The target was biphenyl-2,3-diol 1,2-dioxygenase 2.

Target sequence: MRKGLSFSHVGFYVCDIQRMARFYTELLEFTITDSGKLTGPSGDLELIFLSRDPQEHHQIVLATGRPDTSGFNVINQISLRADSLATLKGLYARLTDAGATDIHPITHGNAVSIYARDPEGNRLELFIDTPWYVSQPMRVPVDFSQPDDVLMAAVEAHARQLPGFEPRATWQARMAERMGMQ

Starting minibinder sequence: VSDDFEDEEFSPETRRKYKAVLRTFIRFLRERRRELRNGPPEDRAMVREEIKSLKASIRYLRRLLRRN

In silico complex, binder last:
């Protein structure tokens, strides 16, 4: 762990806190760790705290007060790492069964990802790391209907012909040196 | 990006796997070419880049299958 700051959590305003909480708990399997109201100058603010890690009271905080979903989103996306390709494929199927029509699996070379919108249109990326690095940005489609080893062979084939290809461990070692970590 | 694969003969299973990948890339290339002709103009730049990457990956994979 690098000394100093580390990322902890994100909070954002929602229009319909119960619908949003159901999405994160039922489809993404977060746990509500706490909830309540906070009274402020502009009225009551309802909060729901969400986590998948018992060592983190919250990783996501939902707060009432978003006026509508038509505005510009200053946060382009929130990204969540899955623990395996099997988990990622399962999330893809679950989101598709829940009515998402626009979720396409892709690879960035260093990741295999799906992109989805939560019920209020906030962009989510769900992804796994791969053993590779390639120069970013880039993306190409992958086929989740294939066996895992065929899918990962396709990812490797793309990565090996792209600029900056190297093993992820090699890239990480170089980056640790740049960050002053030993 | 060394010669990690190029010095080894593929097992029949490995060869079948990479042939399946090649078929998938060719299918995606056809789909992306159709999208380029018939899809929204605002997607054209992204689709062109995907086509470029798919073509490069197909060439790489054909070379790999030929040599192993």
């Amino acid at each position: 762990m690098r000394k100093g700051l580390s990322f902890s959590h994100v909070g954002f305003y929602v229009c319909d806190i119960q619908r949003m909480a159901r999405f994160y708990t039922e489809l993404l399997e977060f746990t509500i760790t706490d909830s309540g109201k906070l009274t402020g100058p502009s009225g009551d603010l309802e909060l729901i705290f969400l986590s998948r890690d018992p060592q983190e009271h919250h990783q996501i905080v939902l707060a009432t007060g978003r006026p509508d979903t038509s505005g510009f989103n200053v946060i382009n996306q929130i990204s969540l790492r899955a623990d395996s390709l099997a988990t990622l494929k399962g999330l893809y199927a679950r989101l598709t069964d829940a009515g998402a029509t626009d979720i396409h699996p892709i690879t960035h070379g260093n990741a295999v990802s799906i992109y989805a919108r939560d019920p209020e249109g906030n962009r989510l990326e769900l992804f796994i790391d791969t053993p590779w690095y390639v120069s970013q940005p880039m993306r190409v489609p992958v086929d989740f209907s294939q066996p895992d080893d065929v899918l990962m062979a396709a990812v490797e084939a793309h990565a090996r012909q792209l600029p900056g290809f190297e093993p992820r461990a090699t890239w990480q070692a170089r980056m640790a040196e740049r960050m002053g970590m030993q | 990006v060394s010669d990690d694969f190029e010095d080894e003969e593929f097992s029949p299973e490995t060869r079948r796997k990479y042939k399946a990948v090649l078929r998938t890339f060719i299918r995606f290339l056809r789909e992306r070419r159709r999208e380029l002709r018939n899809g929204p103009p605002e997607d054209r730049a992204m689709v062109r880049e995907e086509i470029k990457s798919l073509k490069a990956s197909i060439r790489y994979l054909r070379r790999l299958l030929r040599r192993n």

None of these binders was made or assayed, and all structures and outcomes were computed.

## Round 1: Y18I+L54H

The first variant carried Y18I+L54H. Binder Y18, on helix 1, rested on target A153, while L54, on helix 2, grazed target H158. The predicted hold on the target was far looser, and the starting design remained the running best. The variant could not be placed reliably on the target. Losing an aromatic ring or introducing a polar one may have disturbed the packing, but the two effects could not be separated.

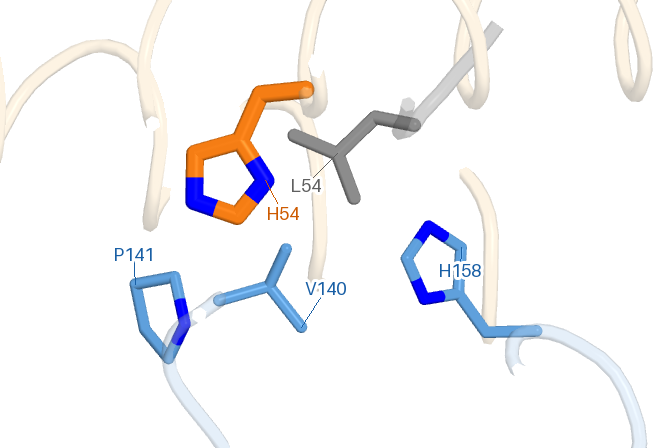
L54H is shown with target V140, P141 and H158, with the old side chain in gray, the new one in orange and target residues in blue. Here and below, any dashes link polar atoms that lie close in one sampled model; the text counts only contacts that most of the models share.

## Round 2: Y18A+F25W

Y18A+F25W shortened the binder residue over target A153 and enlarged the ring lying against target A154, A157 and H158. The computed binding call was a large loss. No dependable bound structure emerged. Tryptophan may have been too bulky, or alanine too small to replace the tyrosine.

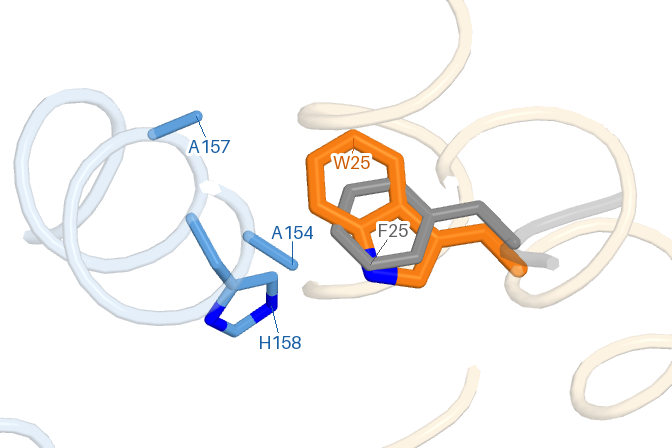
F25W is shown with target A154, A157 and H158.

## Round 3: F5I+F28L

F5I+F28L altered a binder loop residue with no persistent contact and a helix 1 ring that covered target P141, V142 and D143. The change increased predicted affinity, and the variant became the running best. L28 retained P141 and V142 but not D143. Binder R32 and E50 gained contact with target P141, and binder A20 with target V150. Binder E13 no longer lay near the like-charged target D149, and binder S57 stopped packing against target Q161. The smaller leucine possibly let its neighbors settle closer, although its contribution was not isolated.

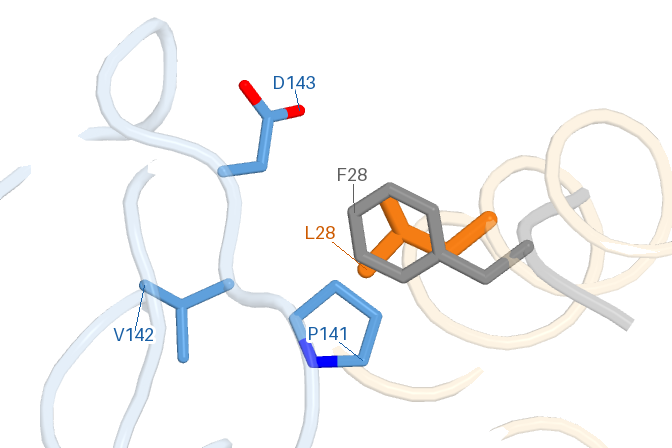
F28L is shown with target P141, V142 and D143.

## Round 4: M46D

M46D replaced a helix 2 methionine that lay against target R139. By the model's reckoning, the variant was about as good a binder as the running best, and it was not retained. Despite its complementary charge, the short aspartate made no lasting contact, suggesting that the methionine's contact had contributed little.

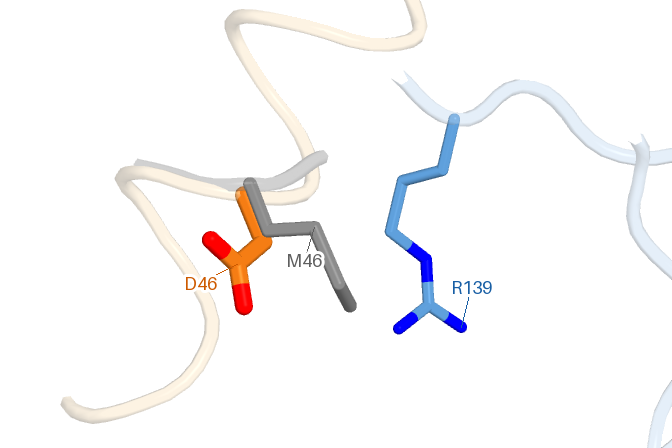
M46D is shown with target R139.

## Round 5: D3H

D3H changed an acidic binder loop residue that had no stable partner on the target. The modelled hold was tighter, and the substitution was carried forward. H3 only brushed target R160, while binder L61 lost contact with target A157, so the contacts did not explain the gain.

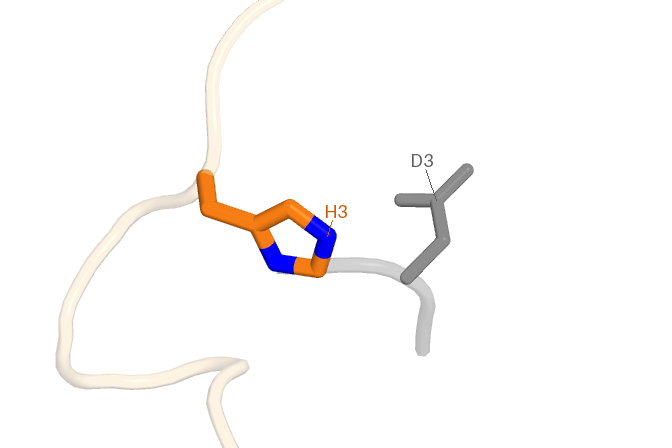
D3H is shown with the old binder laid onto the new pose and no target residue near enough to draw.

## Round 6: S53Y+Y60A

S53Y+Y60A affected helix 2, where S53 touched target V140 and Y60 lay across target R160 and Q161. The predicted binding call was essentially no change, and the pair was set aside. Y53 reached target M138 and L162 as well as V140, whereas A60 kept only Q161. Added hydrophobic contact at one position may have offset a loss at the other.

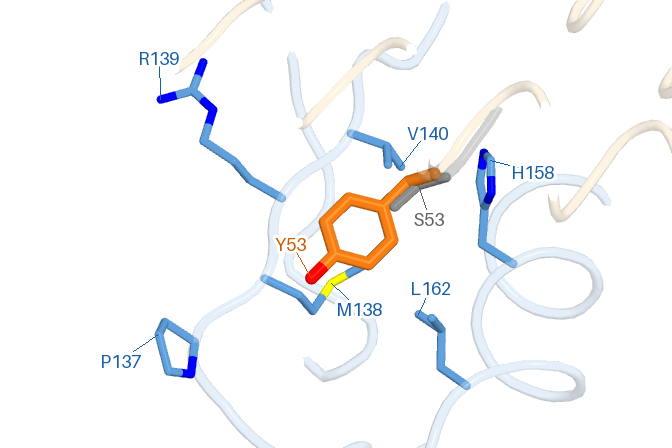
S53Y is shown with target P137, M138, R139, V140, H158 and L162.

## Round 7: D4S+T14R+S53Y

Before D4S+T14R+S53Y, binder D4 formed a salt bridge with target R160, T14 had no regular contact, and S53 touched target V140. The substitutions raised the binder's expected affinity, and all three entered the running best. Y53 again spanned target M138, V140 and L162, S4 merely skimmed target E156 and R160, and R14 found no partner. Binder Y18 and L61 gained contact with target A153 and A157, respectively, while binder A20 and L54 lost target V150 and P141. The broader packing of Y53, this time with Y60 intact, was a plausible but unisolated cause.

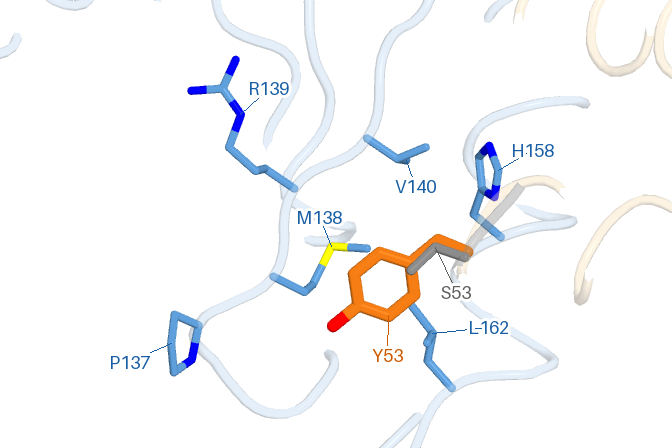
S53Y is shown among target P137, M138, R139, V140, H158 and L162.

## Round 8: S4D+A56Q+S57M

In S4D+A56Q+S57M, two of the replaced binder residues had only glancing contacts, S4 with target E156 and R160, and A56 with target Q161. The third, S57, sat against target H158 and hydrogen-bonded to both it and Q161. The model judged the variant a much weaker binder than the running best. It gave no trustworthy complex, but exchanging a small hydrogen-bonding side chain for a long nonpolar one seemed the likeliest cause.

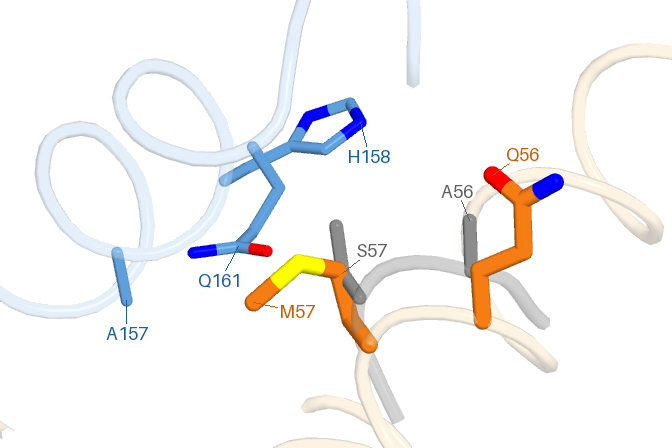
S57M and A56Q are shown with target A157, H158 and Q161.

## Round 9: H3N+L28E

H3N+L28E replaced the histidine at the fringe of target E156 and R160 and the leucine on target P141 and V142. The computed hold was much looser. N3 had no consistent contact and E28 kept only P141, while binder R32 and L54 lost target P141 and V140, respectively. A carboxylate was probably ill suited to this nonpolar patch beside the acidic target D143, though H3N may also have contributed.

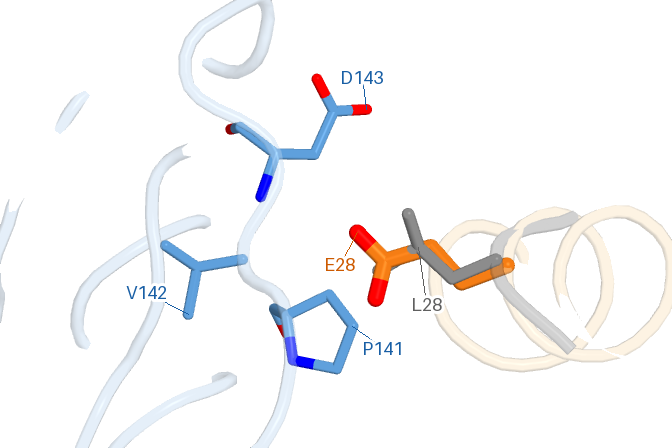
L28E is shown with target P141, V142 and D143.

## Round 10: R32Y+Y60A

R32Y+Y60A changed the arginine on target P141 and the tyrosine spanning target A157, R160 and Q161. The modelled binding call was a large loss. Y32 still met P141, as binder L54 now did, but A60 reached only Q161. Binder M46 and L61 lost target R139 and A157, respectively. Together with round 6, this suggested that the ring at position 60 mattered, although Y60A was never tried alone.

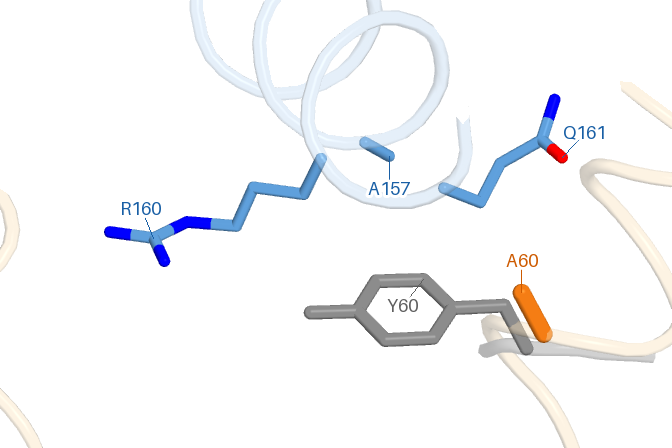
Y60A is shown with target A157, R160 and Q161.

## Round 11: A56P

A56P replaced a helix 2 alanine in marginal contact with target Q161. The change decreased the binder's predicted affinity. Proline made the same faint contact, so the cost probably arose in the backbone, where proline lacks the amide hydrogen needed for helical hydrogen bonding.

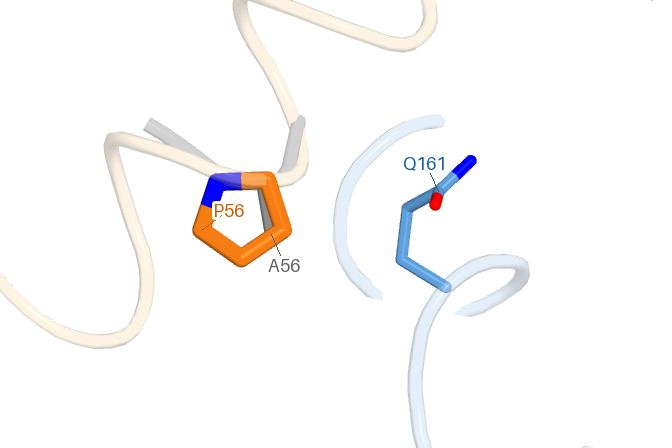
A56P is shown with target Q161.

## Round 12: A20R

A20R lengthened a helix 1 residue that just reached target V150. In the model, the variant bound about as well as the running best, and it was not adopted. R20 hydrogen-bonded to target Q146 and lay along P147 and V150. The cost of ordering and partly desolvating a flexible, charged side chain may have cancelled the benefit.

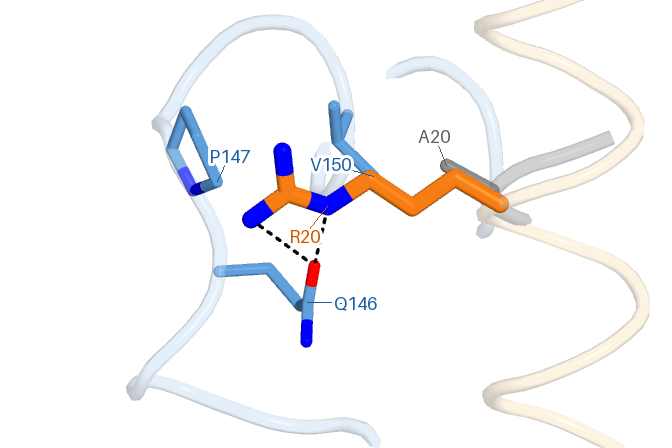
A20R is shown with target Q146, P147 and V150.

## Round 13: S57L

S57L replaced the serine that hydrogen-bonded to target H158 and Q161. The predicted effect was a far looser hold. No reliable binding arrangement was found. As a single substitution, it showed the sensitivity of position 57 and supported the inference from round 8 that a bulky nonpolar residue sacrificed the hydrogen bonds and perhaps crowded the target helix.

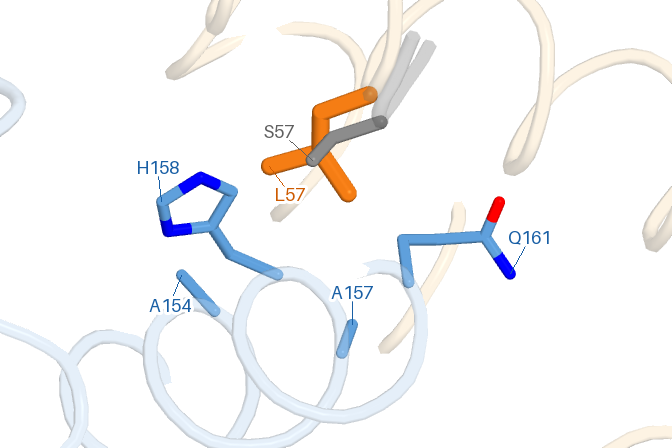
S57L is shown with target A154, A157, H158 and Q161.

## Round 14: I5L+L28F

I5L+L28F altered binder I5, which by then lay against target E156, A157 and R160, and restored phenylalanine where leucine met target P141 and V142. The computed call for binding was a loss. L5 no longer reached A157. F28 regained target D143, but binder T24, R32 and L54 lost target D143, P141 and V140, respectively. As in round 3, the larger ring appeared to keep its neighbors off the target, though position 5 had again changed alongside it.

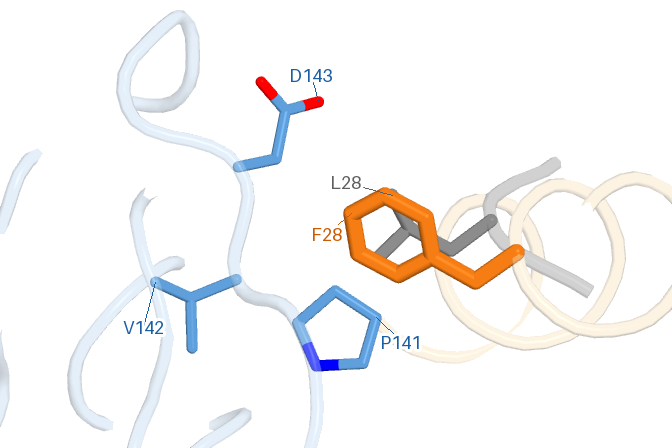
L28F is shown with target P141, V142 and D143.

## Round 15: T24D+S57T+Y60W

T24D+S57T+Y60W replaced the threonine on target D143, the serine bonded to target H158 and Q161, and the tyrosine over target A157, R160 and Q161. The combination sharply decreased expected affinity. T57 kept both hydrogen bonds and W60 the same partners, whereas D24 touched target Q146 and placed its negative charge near D143. Binder Y53 gained target H158, but binder K17 and V21 lost target V150, and binder F25 lost target A157. Charge repulsion may have displaced helix 1, although added bulk at positions 57 and 60 could not be excluded.

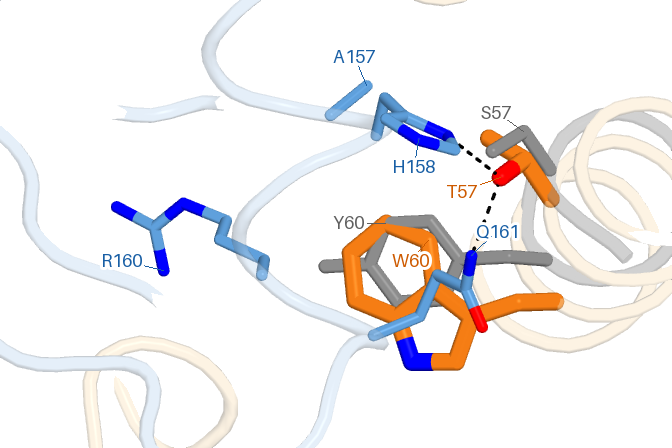
S57T and Y60W are shown with target A157, H158, R160 and Q161.

## Round 16: E13D+K17I

E13D+K17I shortened a glutamate with no sustained contact and replaced the lysine lying on target D149, V150 and A153. By the model's reckoning, the variant was a stronger binder than the running best, which it replaced. D13 remained without a partner, I17 touched D149 and V150, and binder A20 settled against V150. Isoleucine may have suited the target's valine better than a flexible, charged lysine, but neither substitution was examined alone.

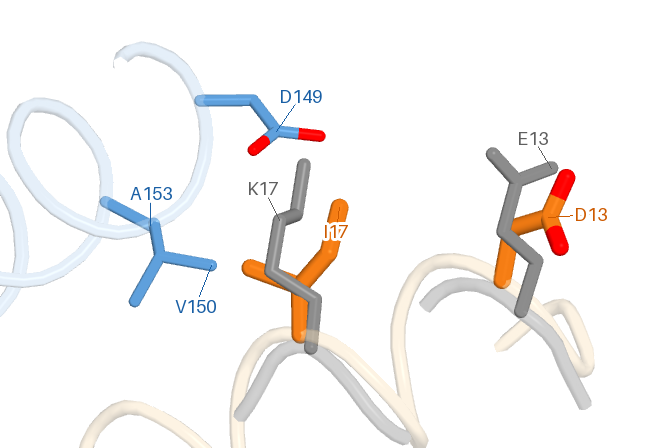
K17I and E13D are shown with target D149, V150 and A153.

## Round 17: A20R+R32G

A20R+R32G enlarged the alanine on target V150 and removed the arginine side chain on target P141. The predicted call was no appreciable change in binding, and the running best stood. R20 again bonded to target Q146 and touched P147 and V150, while G32 had no steady contact. Since A20R alone had been roughly neutral, the R32 contact was probably dispensable.

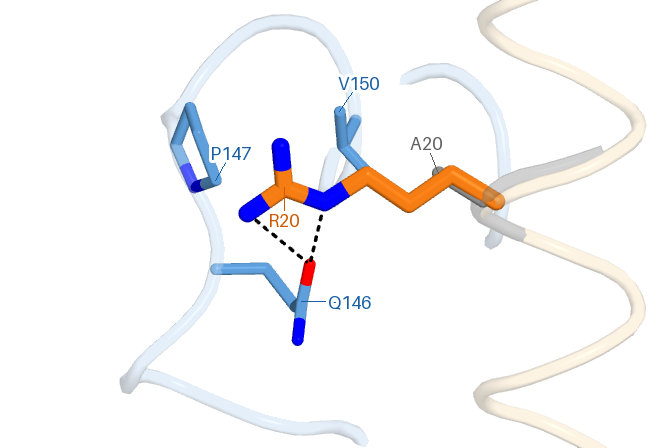
A20R is shown beside target Q146, P147 and V150.

## The final design and the target's preferences

The best design overall came from round 16. It carried D3H+D4S+F5I+E13D+T14R+K17I+F28L+S53Y and was predicted to bind far better than the starting design.

Final sequence: VSHSIEDEEFSPDRRRIYKAVLRTFIRLLRERRRELRNGPPEDRAMVREEIKYLKASIRYLRRLLRRN

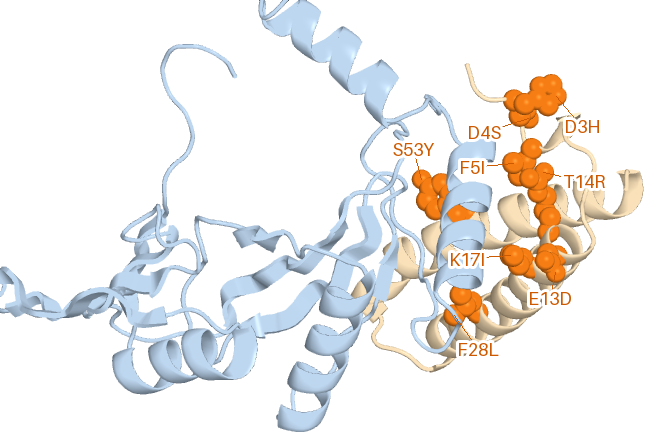
The final complex is shown with the target in pale blue, the binder in pale orange and the side chains that differ from the start as orange spheres.

The predictions favored a largely hydrophobic face on binder helix 1, with I17, Y18, A20, V21 and F25 covering the target helix from D149 to H158. At binder position 28, designs with leucine against target P141 and V142 fared better than those with phenylalanine or glutamate. On helix 2, the predictions favored a small hydrogen-bonding serine at 57, facing target H158 and Q161, between two tyrosines: Y53 on target M138, V140 and L162, and Y60 on target A157, R160 and Q161. Salt bridges from binder R27 and E50 to target D143 and R139, respectively, were also present but were never varied.

Positions 20, 32 and 46 tolerated some change without predicted benefit. The clearest things to avoid were a bulky nonpolar residue at 57 and proline at 56. With less certainty, because the substitutions came in combination, the predictions also disfavored acidic residues at 24 or 28 near target D143, loss of the tyrosine at 18 or 60, tryptophan at 25 and histidine at 54.